# Changes to a minibinder against cyclic pyranopterin monophosphate synthase

The target was bacterial cyclic pyranopterin monophosphate synthase.

Target sequence: MGQREPSDPARRPGRRAGRGAVRLTHLDERGRARMVDVGGKPETERTATAEGAVKMSREAFDLVAAQAVAKGDVLAVAEVAGIMGAKRTGDLIPLCHPLGLDLVEVEAQLAPELPGVRITAVAKVLGRTGVEMEALTAVAVACLTVYDMVKAVDREMAIEEVRLVQKTGGTRGDWRRPEA

Starting binder sequence: MRKIVLEIAKKIGAEYINLRKLEKSVLVTFLASNLSEEQKKELEEKYDANIEYFPKLGVYAVFIFFEKQ

Folding the sequences together gives this model.
């Protein structure tokens, strides 16, 4: 009882500028939102890696860095928040299927060159749908947590370039973000 | 170090394990829904753990540094 997606994304590409060129997978033919049916897809090991950053003032960065040797520091709390964000993605992203994740890792690292914090998340599931939304949500929530904890020092921080880096195990094969 | 991390996770029923590599150590974070007072004491005494409870998330975060090879 499989169901193929209503539109075939492998068909000739085009921009979403009206009907007929490329159809988004979460929209029906009338443009109304709906969940993608994945019931016919095989269970496979699927992974996704996402990244993002919080750019901040040198003053804010120095304060974060001075605390980074403590257990439960800004980076550690952001990592916890990101893991829980990934777990709750199905509650937050309206058309994302709820998933029981097998693995979520969130790594927050000091990035003196920004200056700021870089965050990477990896999600893995044995399942019928990919985990790119879980990885992206983990990064986004971790970034927001850094912002929240540091905002008293720097209200001009920016969350930047939250993006997918890699995915594996889907029926359309693996994907990796091209280098800039 | 991987073996001991998995043994701790199993003992406390950790749902998630996170690692962050540092210069001379690895920070391992365990997320568990429940910890007894006996478990908290053992983690603190045996592993020098820092334990935080996040009530809105309903989880304990157990932070432990392990030496890097």
């Amino acid at each position: 009882m499989g169901q193929r997606e209503p539109s075939d994304p492998a068909r000739r590409p085009g921009r979403r500028a009206g009907r007929g060129a490329v159809r988004l997978t979460h929209l029906d033919e009338r443009g109304r939102a709906r969940m993608v049916d994945v019931g016919g897809k095989p269970e496979t090991e699927r992974t996704a890696t996402a990244e993002g950053a919080v750019k901040m003032s040198r003053e804010a960065f120095d304060l974060v860095a001075a605390q980074a040797v403590a257990k439960g520091d800004v980076l550690a709390v952001a990592e916890v928040a990101g893991i829980m964000g990934a777990k709750r993605t199905g509650d937050l992203i309206p058309l994302c299927h709820p998933l029981g994740l097998d693995l979520v890792e969130v790594e927050a690292q000091l990035a003196p060159e920004l200056p700021g914090v870089r965050i990477t998340a990896v999600a893995k599931v044995l399942g019928r749908t990919g985990v790119e939304m879980e990885a992206l949500t983990a990064v986004a929530v971790a970034c927001l947590t850094v912002y929240d904890m540091v905002k008293a020092v720097d209200r001009e921080m920016a969350i930047e370039e939250v993006r997918l880096v890699q995915k594996t195990g889907g029926t359309r094969g693996d994907w990796r973000r091209p280098e800039a | 170090m991987r073996k001991i991390v998995l043994e701790i996770a199993k003992k406390i029923g950790a749902e998630y394990i996170n690692l962050r590599k540092l210069e001379k150590s690895v920070l391992v974070t365990f997320l568990a829904s429940n910890l007894s007072e006996e478990q908290k004491k053992e983690l603190e005494e045996k592993y020098d753990a820092n334990i935080e409870y996040f009530p809105k998330l309903g989880v304990y975060a157990v932070f432990i540094f392990f030496e890097k090879q």

All structures and outcomes here were predicted rather than measured, and real binding may differ.

## Trial 1: D48F and A49S

Binder loop residue D48 held target K71 through a salt bridge and a backbone hydrogen bond, while neighbouring A49 only grazed that lysine. Changing them to phenylalanine and serine was predicted to impair binding severely. The variant had no reliable placement on the target. Losing the charge that paired with K71 was a likely cause, although the serine may have contributed.

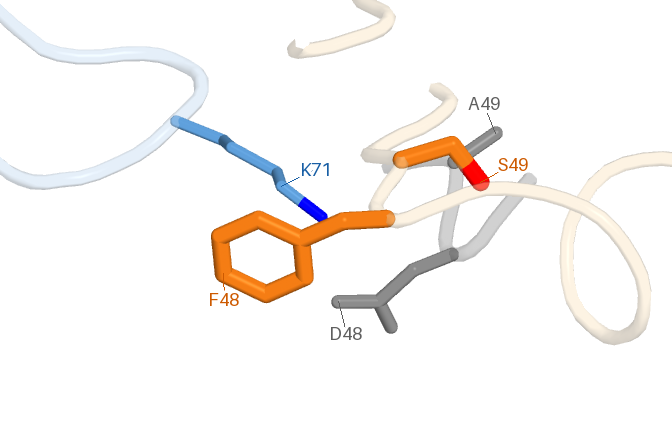
D48F and A49S laid onto the earlier pose beside target K71, with old side chains gray, new ones orange and the target residue blue. Dashes in these pictures mark polar contacts in a single prediction; only those that persist from model to model count as bonds in the text.

## Trial 2: E15D and N18Q

On the binder's first strand, E15 formed a salt bridge with target K87, and N18 lay against target I83 while hydrogen bonding to the backbone of V106. With aspartate and glutamine in their places, predicted affinity was far lower. No dependable complex emerged. Both changes kept the functional group but altered its reach, suggesting that at least one position was sensitive to length.

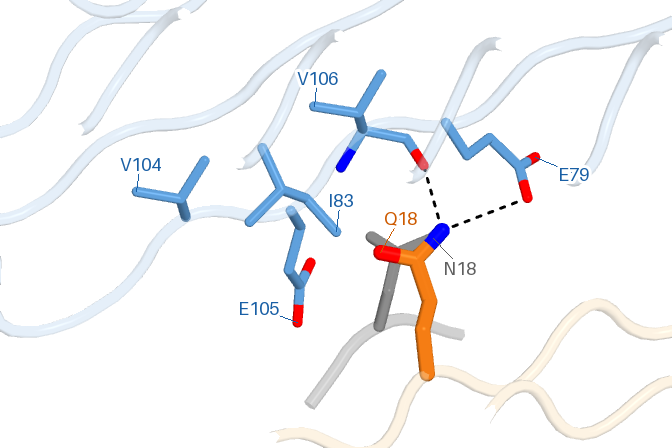
N18Q with target E79, I83 and V104 to V106.

## Trial 3: Y16W, N18V and T29S

Binder Y16 rested on target I83, K87 and V104, binder N18 bonded to the target backbone, and T29, on the second strand, brushed target V80. The triple variant was predicted to bind much more weakly, and its position was uncertain. Valine cannot make a side-chain hydrogen bond, which may have mattered, but the changes were not separated.

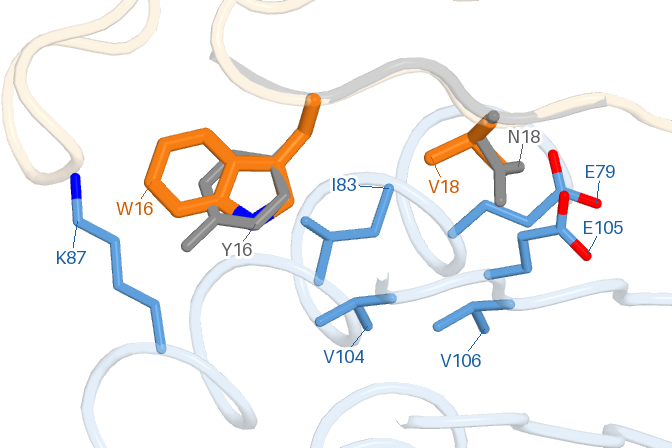
Y16W and N18V overlaid on the earlier pose near target I83, K87, V104 and V106.

## Trial 4: L57K

In a binder loop, L57 leaned on target M84 and made a backbone hydrogen bond to target R88. Lysine here was predicted to be very damaging. No convincing bound arrangement remained, plausibly because a positive charge suited neither the nonpolar methionine nor the nearby arginine.

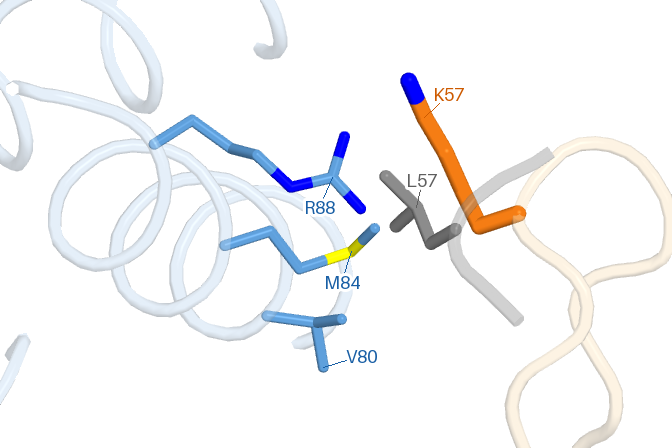
L57K beside target V80, M84 and R88.

## Trial 5: R20W and D48W

R20, on the binder's first strand, formed salt bridges with target D73 and E79 and lay along L75, E79 and E107. Binder D48 paired with target K71. Replacing both with tryptophan lowered predicted affinity sharply and left the binding mode unresolved. The loss of charge pairing and the added bulk were both plausible causes.

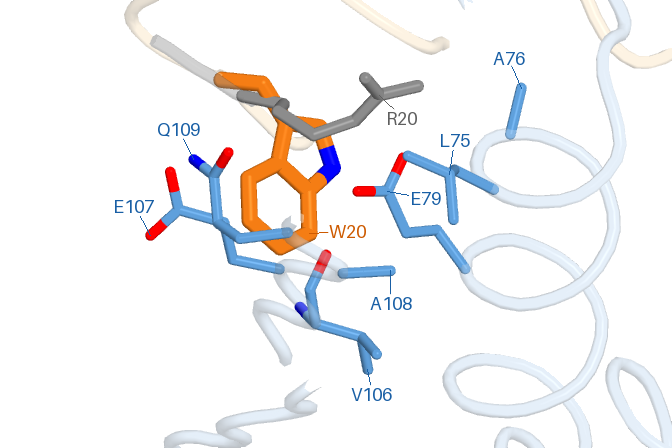
R20W superimposed on the earlier pose among target L75, E79, E107 and Q109.

## Trial 6: L31Y

From the binder's second strand, L31 sat against target V80 and I83. Tyrosine was predicted to be highly harmful, and the binder could not be placed with confidence. This nonpolar stretch of target helix probably had little room for a larger ring carrying a hydroxyl.

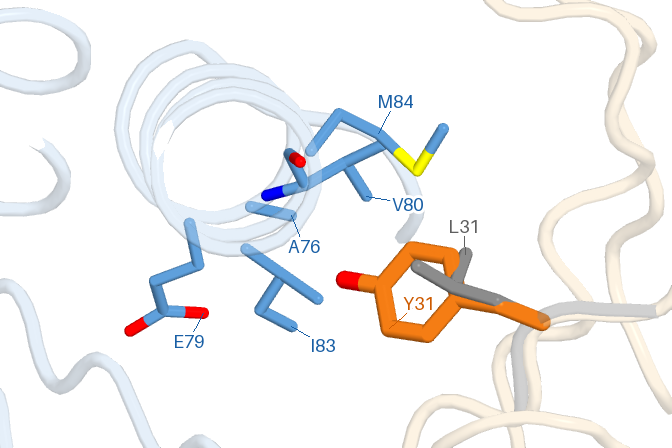
L31Y laid onto the earlier pose, facing target E79, V80, I83 and M84.

## Trial 7: N18H, N50Y and L57I

Binder N50, on the third strand, touched target K71 and hydrogen bonded to its backbone. Binder N18 made a similar bond to target V106, and binder L57 contacted target M84 and R88. Together the changes were predicted to impair binding greatly. No trustworthy contacts could be assigned. Rings in place of the asparagines may have disrupted the backbone bonds, though an effect of isoleucine could not be excluded.

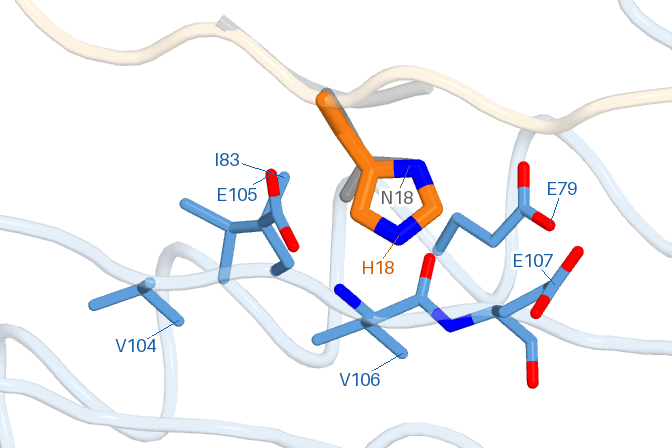
N18H overlaid on the earlier pose with target E79, I83 and V104 to E107.

## Trial 8: L57F

Binder L57, which met target M84 with its side chain and R88 with its backbone, became phenylalanine. This variant was predicted to bind more tightly and replaced the starting design as the incumbent. F57 still covered M84, although the R88 bond disappeared, as did the contact between binder V59 and M84. The broad ring may have fitted the methionine better, but the contacts alone did not explain the gain.

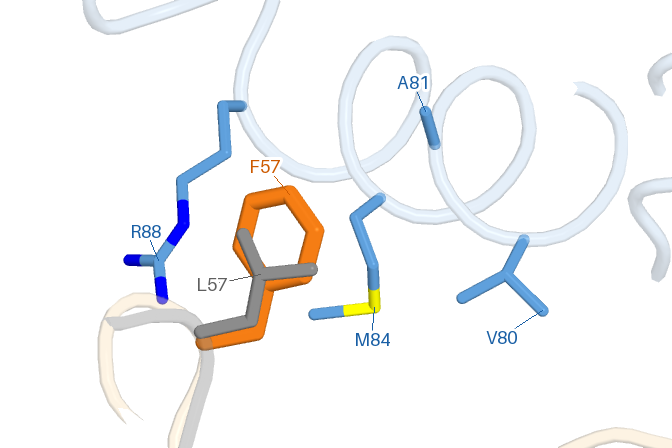
L57F with target V80, A81, M84 and R88.

## Trial 9: R20H

In the incumbent, binder R20 paired with target D73 and E79, touched L75 and hydrogen bonded to the backbone of A68. Predicted affinity was far lower with histidine, and no credible complex formed in the model. Shorter and mostly uncharged, histidine presumably could not engage the acidic pair as arginine had.

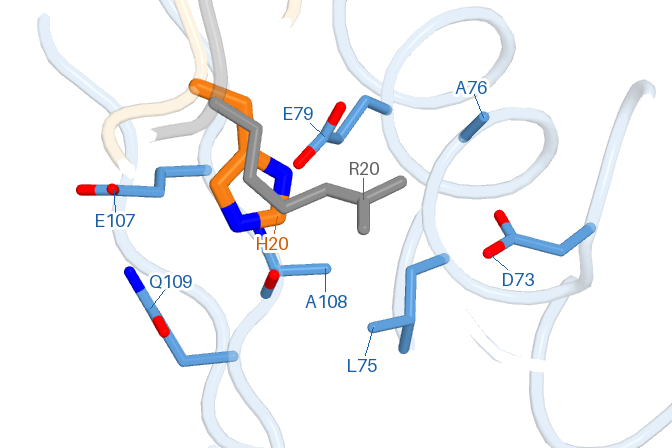
R20H near target D73, L75, E79 and E107.

## Trial 10: Y16N and L22K

Binder Y16 lay across target I83, K87 and V104, whereas binder loop residue L22 had no consistent partner. Asparagine and lysine at these positions were predicted to improve binding, and both were carried forward. N16 kept the I83 contact and hydrogen bonded to the backbone of target V104, while K22 bonded to the backbone of target A68. Either new bond could have accounted for the gain.

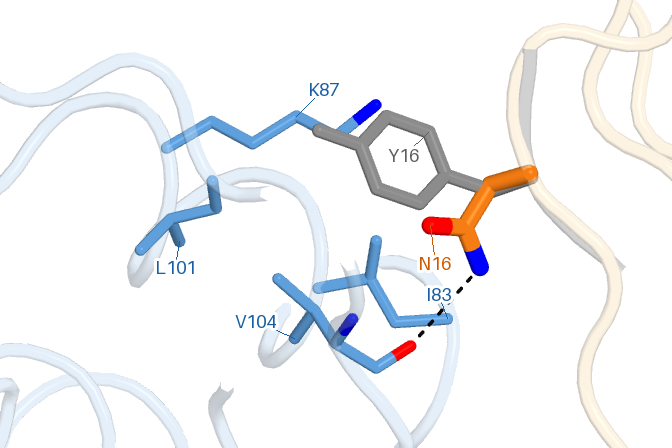
Y16N with target I83, K87, L101 and V104.

## Trial 11: R20I

Binder R20 still bridged target D73 and E79, and now lay against L75, E79, E107 and Q109. Isoleucine was predicted to be severely damaging, leaving no well-defined binding mode. As with histidine, the result suggested that this site depended on arginine's reach and positive charge.

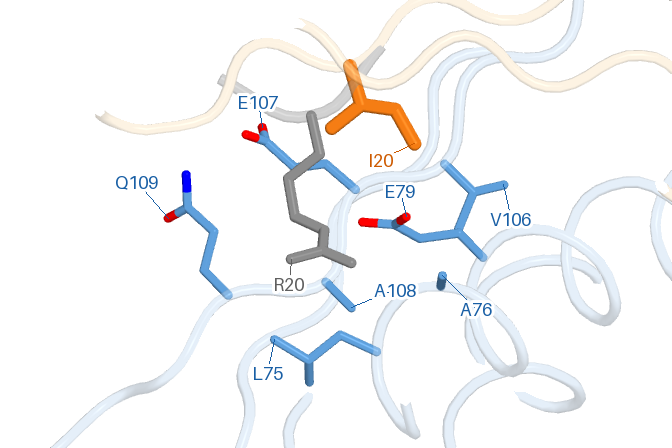
R20I among target L75, E79, E107 and Q109.

## Trial 12: F65Q

F65, on the binder's fourth strand, touched target A70 and K71. Glutamine was predicted to be tolerated, with no clear gain, so the incumbent stayed. Q65 retained only the K71 contact, implying that the ring and its contact with A70 contributed little.

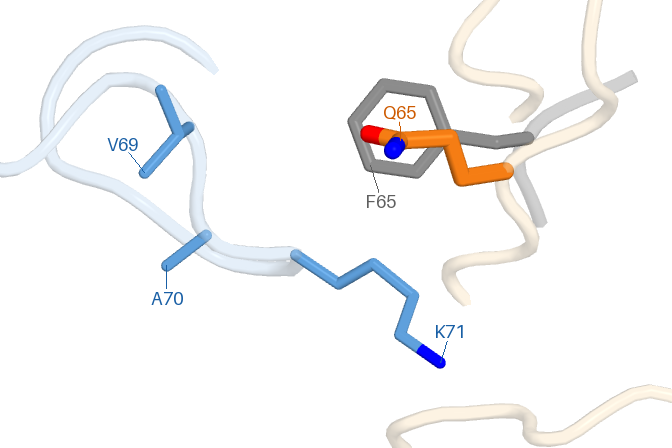
F65Q beside target V69, A70 and K71.

## Trial 13: N16W, F54W and F57Y

Binder N16 contacted target I83 and the V104 backbone. F54, on the binder's third strand, covered target V77 and V80, and binder F57 covered target M84. Enlarging all three was predicted to weaken binding drastically. The resulting complex was too uncertain to interpret. Crowding against the target helix was a reasonable guess, but no single change could be blamed.

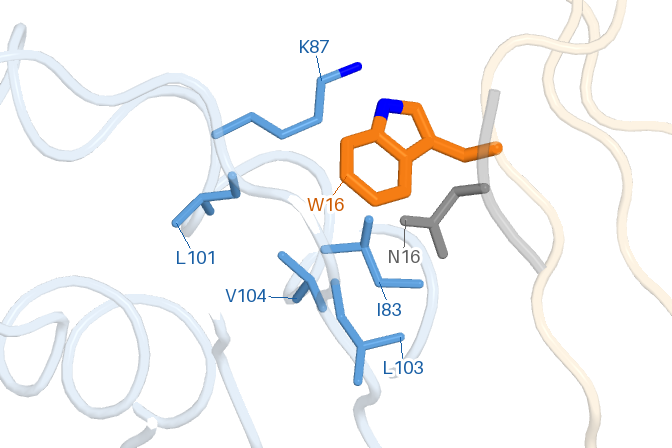
N16W near target I83, K87, L101, L103 and V104.

## Trial 14: S36T

Binder loop residue S36 made no lasting contact with the target. Threonine was predicted to be harmless but no help, and it was not kept. T36 also stayed clear of the target, which probably explained the neutral result.

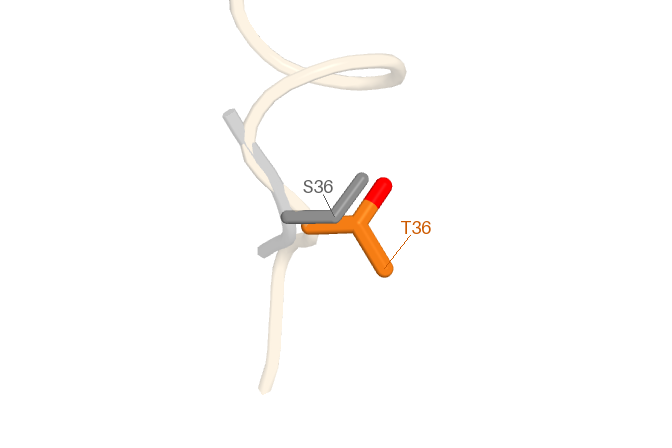
S36T, with no target residue close enough to draw.

## Trial 15: L19F, E52R and F65Q

L19, on the binder's first strand, skimmed target E107, and E52, on its third, skimmed target V77. Binder F65 rested on target A70 and K71. The combination was predicted to be advantageous and became the incumbent.

F19 made only glancing contact with target E105 to E107, as R52 did with V77, and Q65 lay against K71. Elsewhere, binder N16 traded its bond to the V104 backbone for one to target K87. Binder L27 came to rest on K71, while binder N50 and F63 stopped packing against it. Since F65Q alone had been neutral, the gain probably involved L19F, E52R or the combination, but the contacts gave no clear cause.

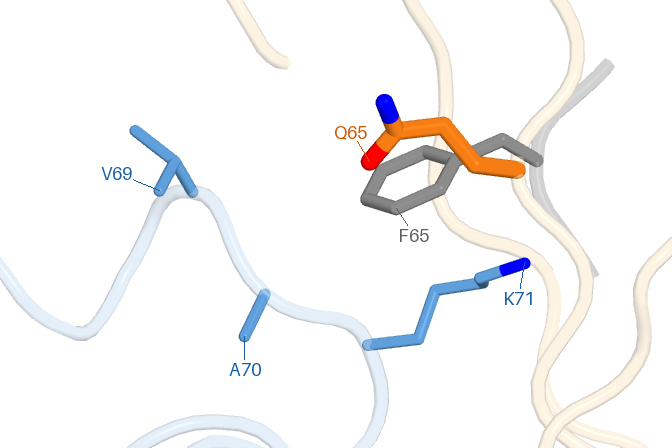
F65Q with target V69, A70 and K71.

## Trial 16: N16Y and F19L

These changes restored the starting residues at binder N16, which hydrogen bonded to target K87, and F19, which brushed target E105 to E107. The variant was predicted to bind far more weakly, so the incumbent stood. Y16 settled against target I83 and K87 without the hydrogen bond, and L19 had no persistent contact. The lost bond may have mattered, in keeping with trial 10, but neither position was tested alone.

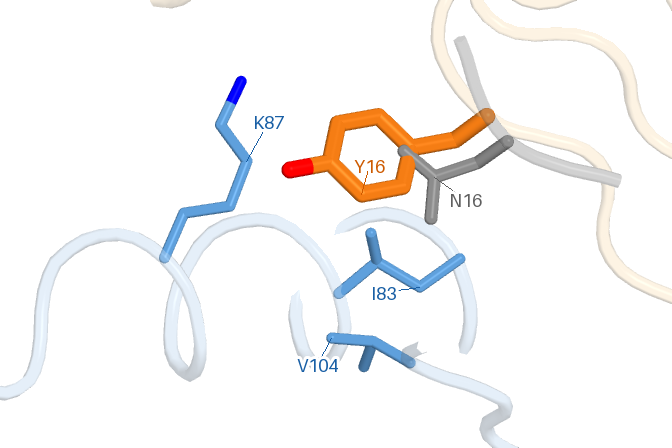
N16Y beside target I83, K87 and V104.

## Final design: Y16N, L19F, L22K, E52R, L57F and F65Q

The best design came from trial 15 and included the changes from trials 8 and 10. It was predicted to bind far more tightly than the start, with a confidently modelled interface.

Final binder sequence: MRKIVLEIAKKIGAENINFRKKEKSVLVTFLASNLSEEQKKELEEKYDANIRYFPKFGVYAVFIQFEKQ

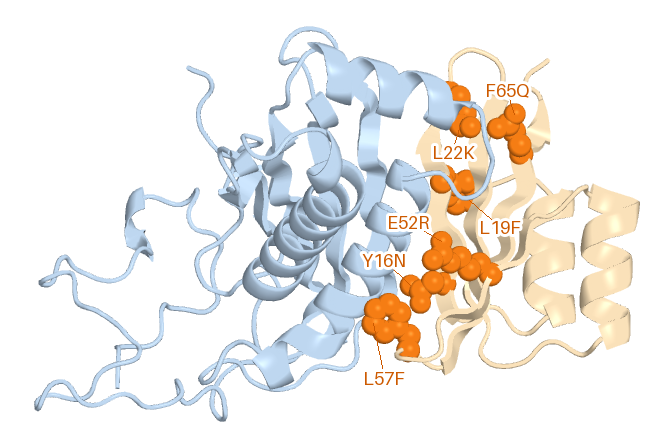
The final complex, with the target pale blue, the binder pale orange and side chains that differ from the start as orange spheres.

The predictions favored a nonpolar centre on the target helix: binder L31 on target V80 and I83, F54 on V77 and V80, F63 on A76 and V80, and F57 on M84 and R88. At position 57, phenylalanine was preferred to leucine.

Around that centre, they favored polar groups of suitable reach. Binder R20 paired with target D73 and E79, and binder D48 with target K71. Binder N18, K22 and N50 bonded to the target backbone at V106, A68 and K71, respectively. Binder N16 bonded to target K87, and the backbone of binder K21 to target E107 and Q109. Binder positions 36 and 65 tolerated the changes tried.

The clearest things to avoid were histidine or isoleucine at binder position 20, tyrosine at 31 and lysine at 57, each predicted to be very harmful alone. Replacing binder N18, D48 or N50, or putting a large aromatic residue at 16, was also disfavored, though only ever tested alongside other changes.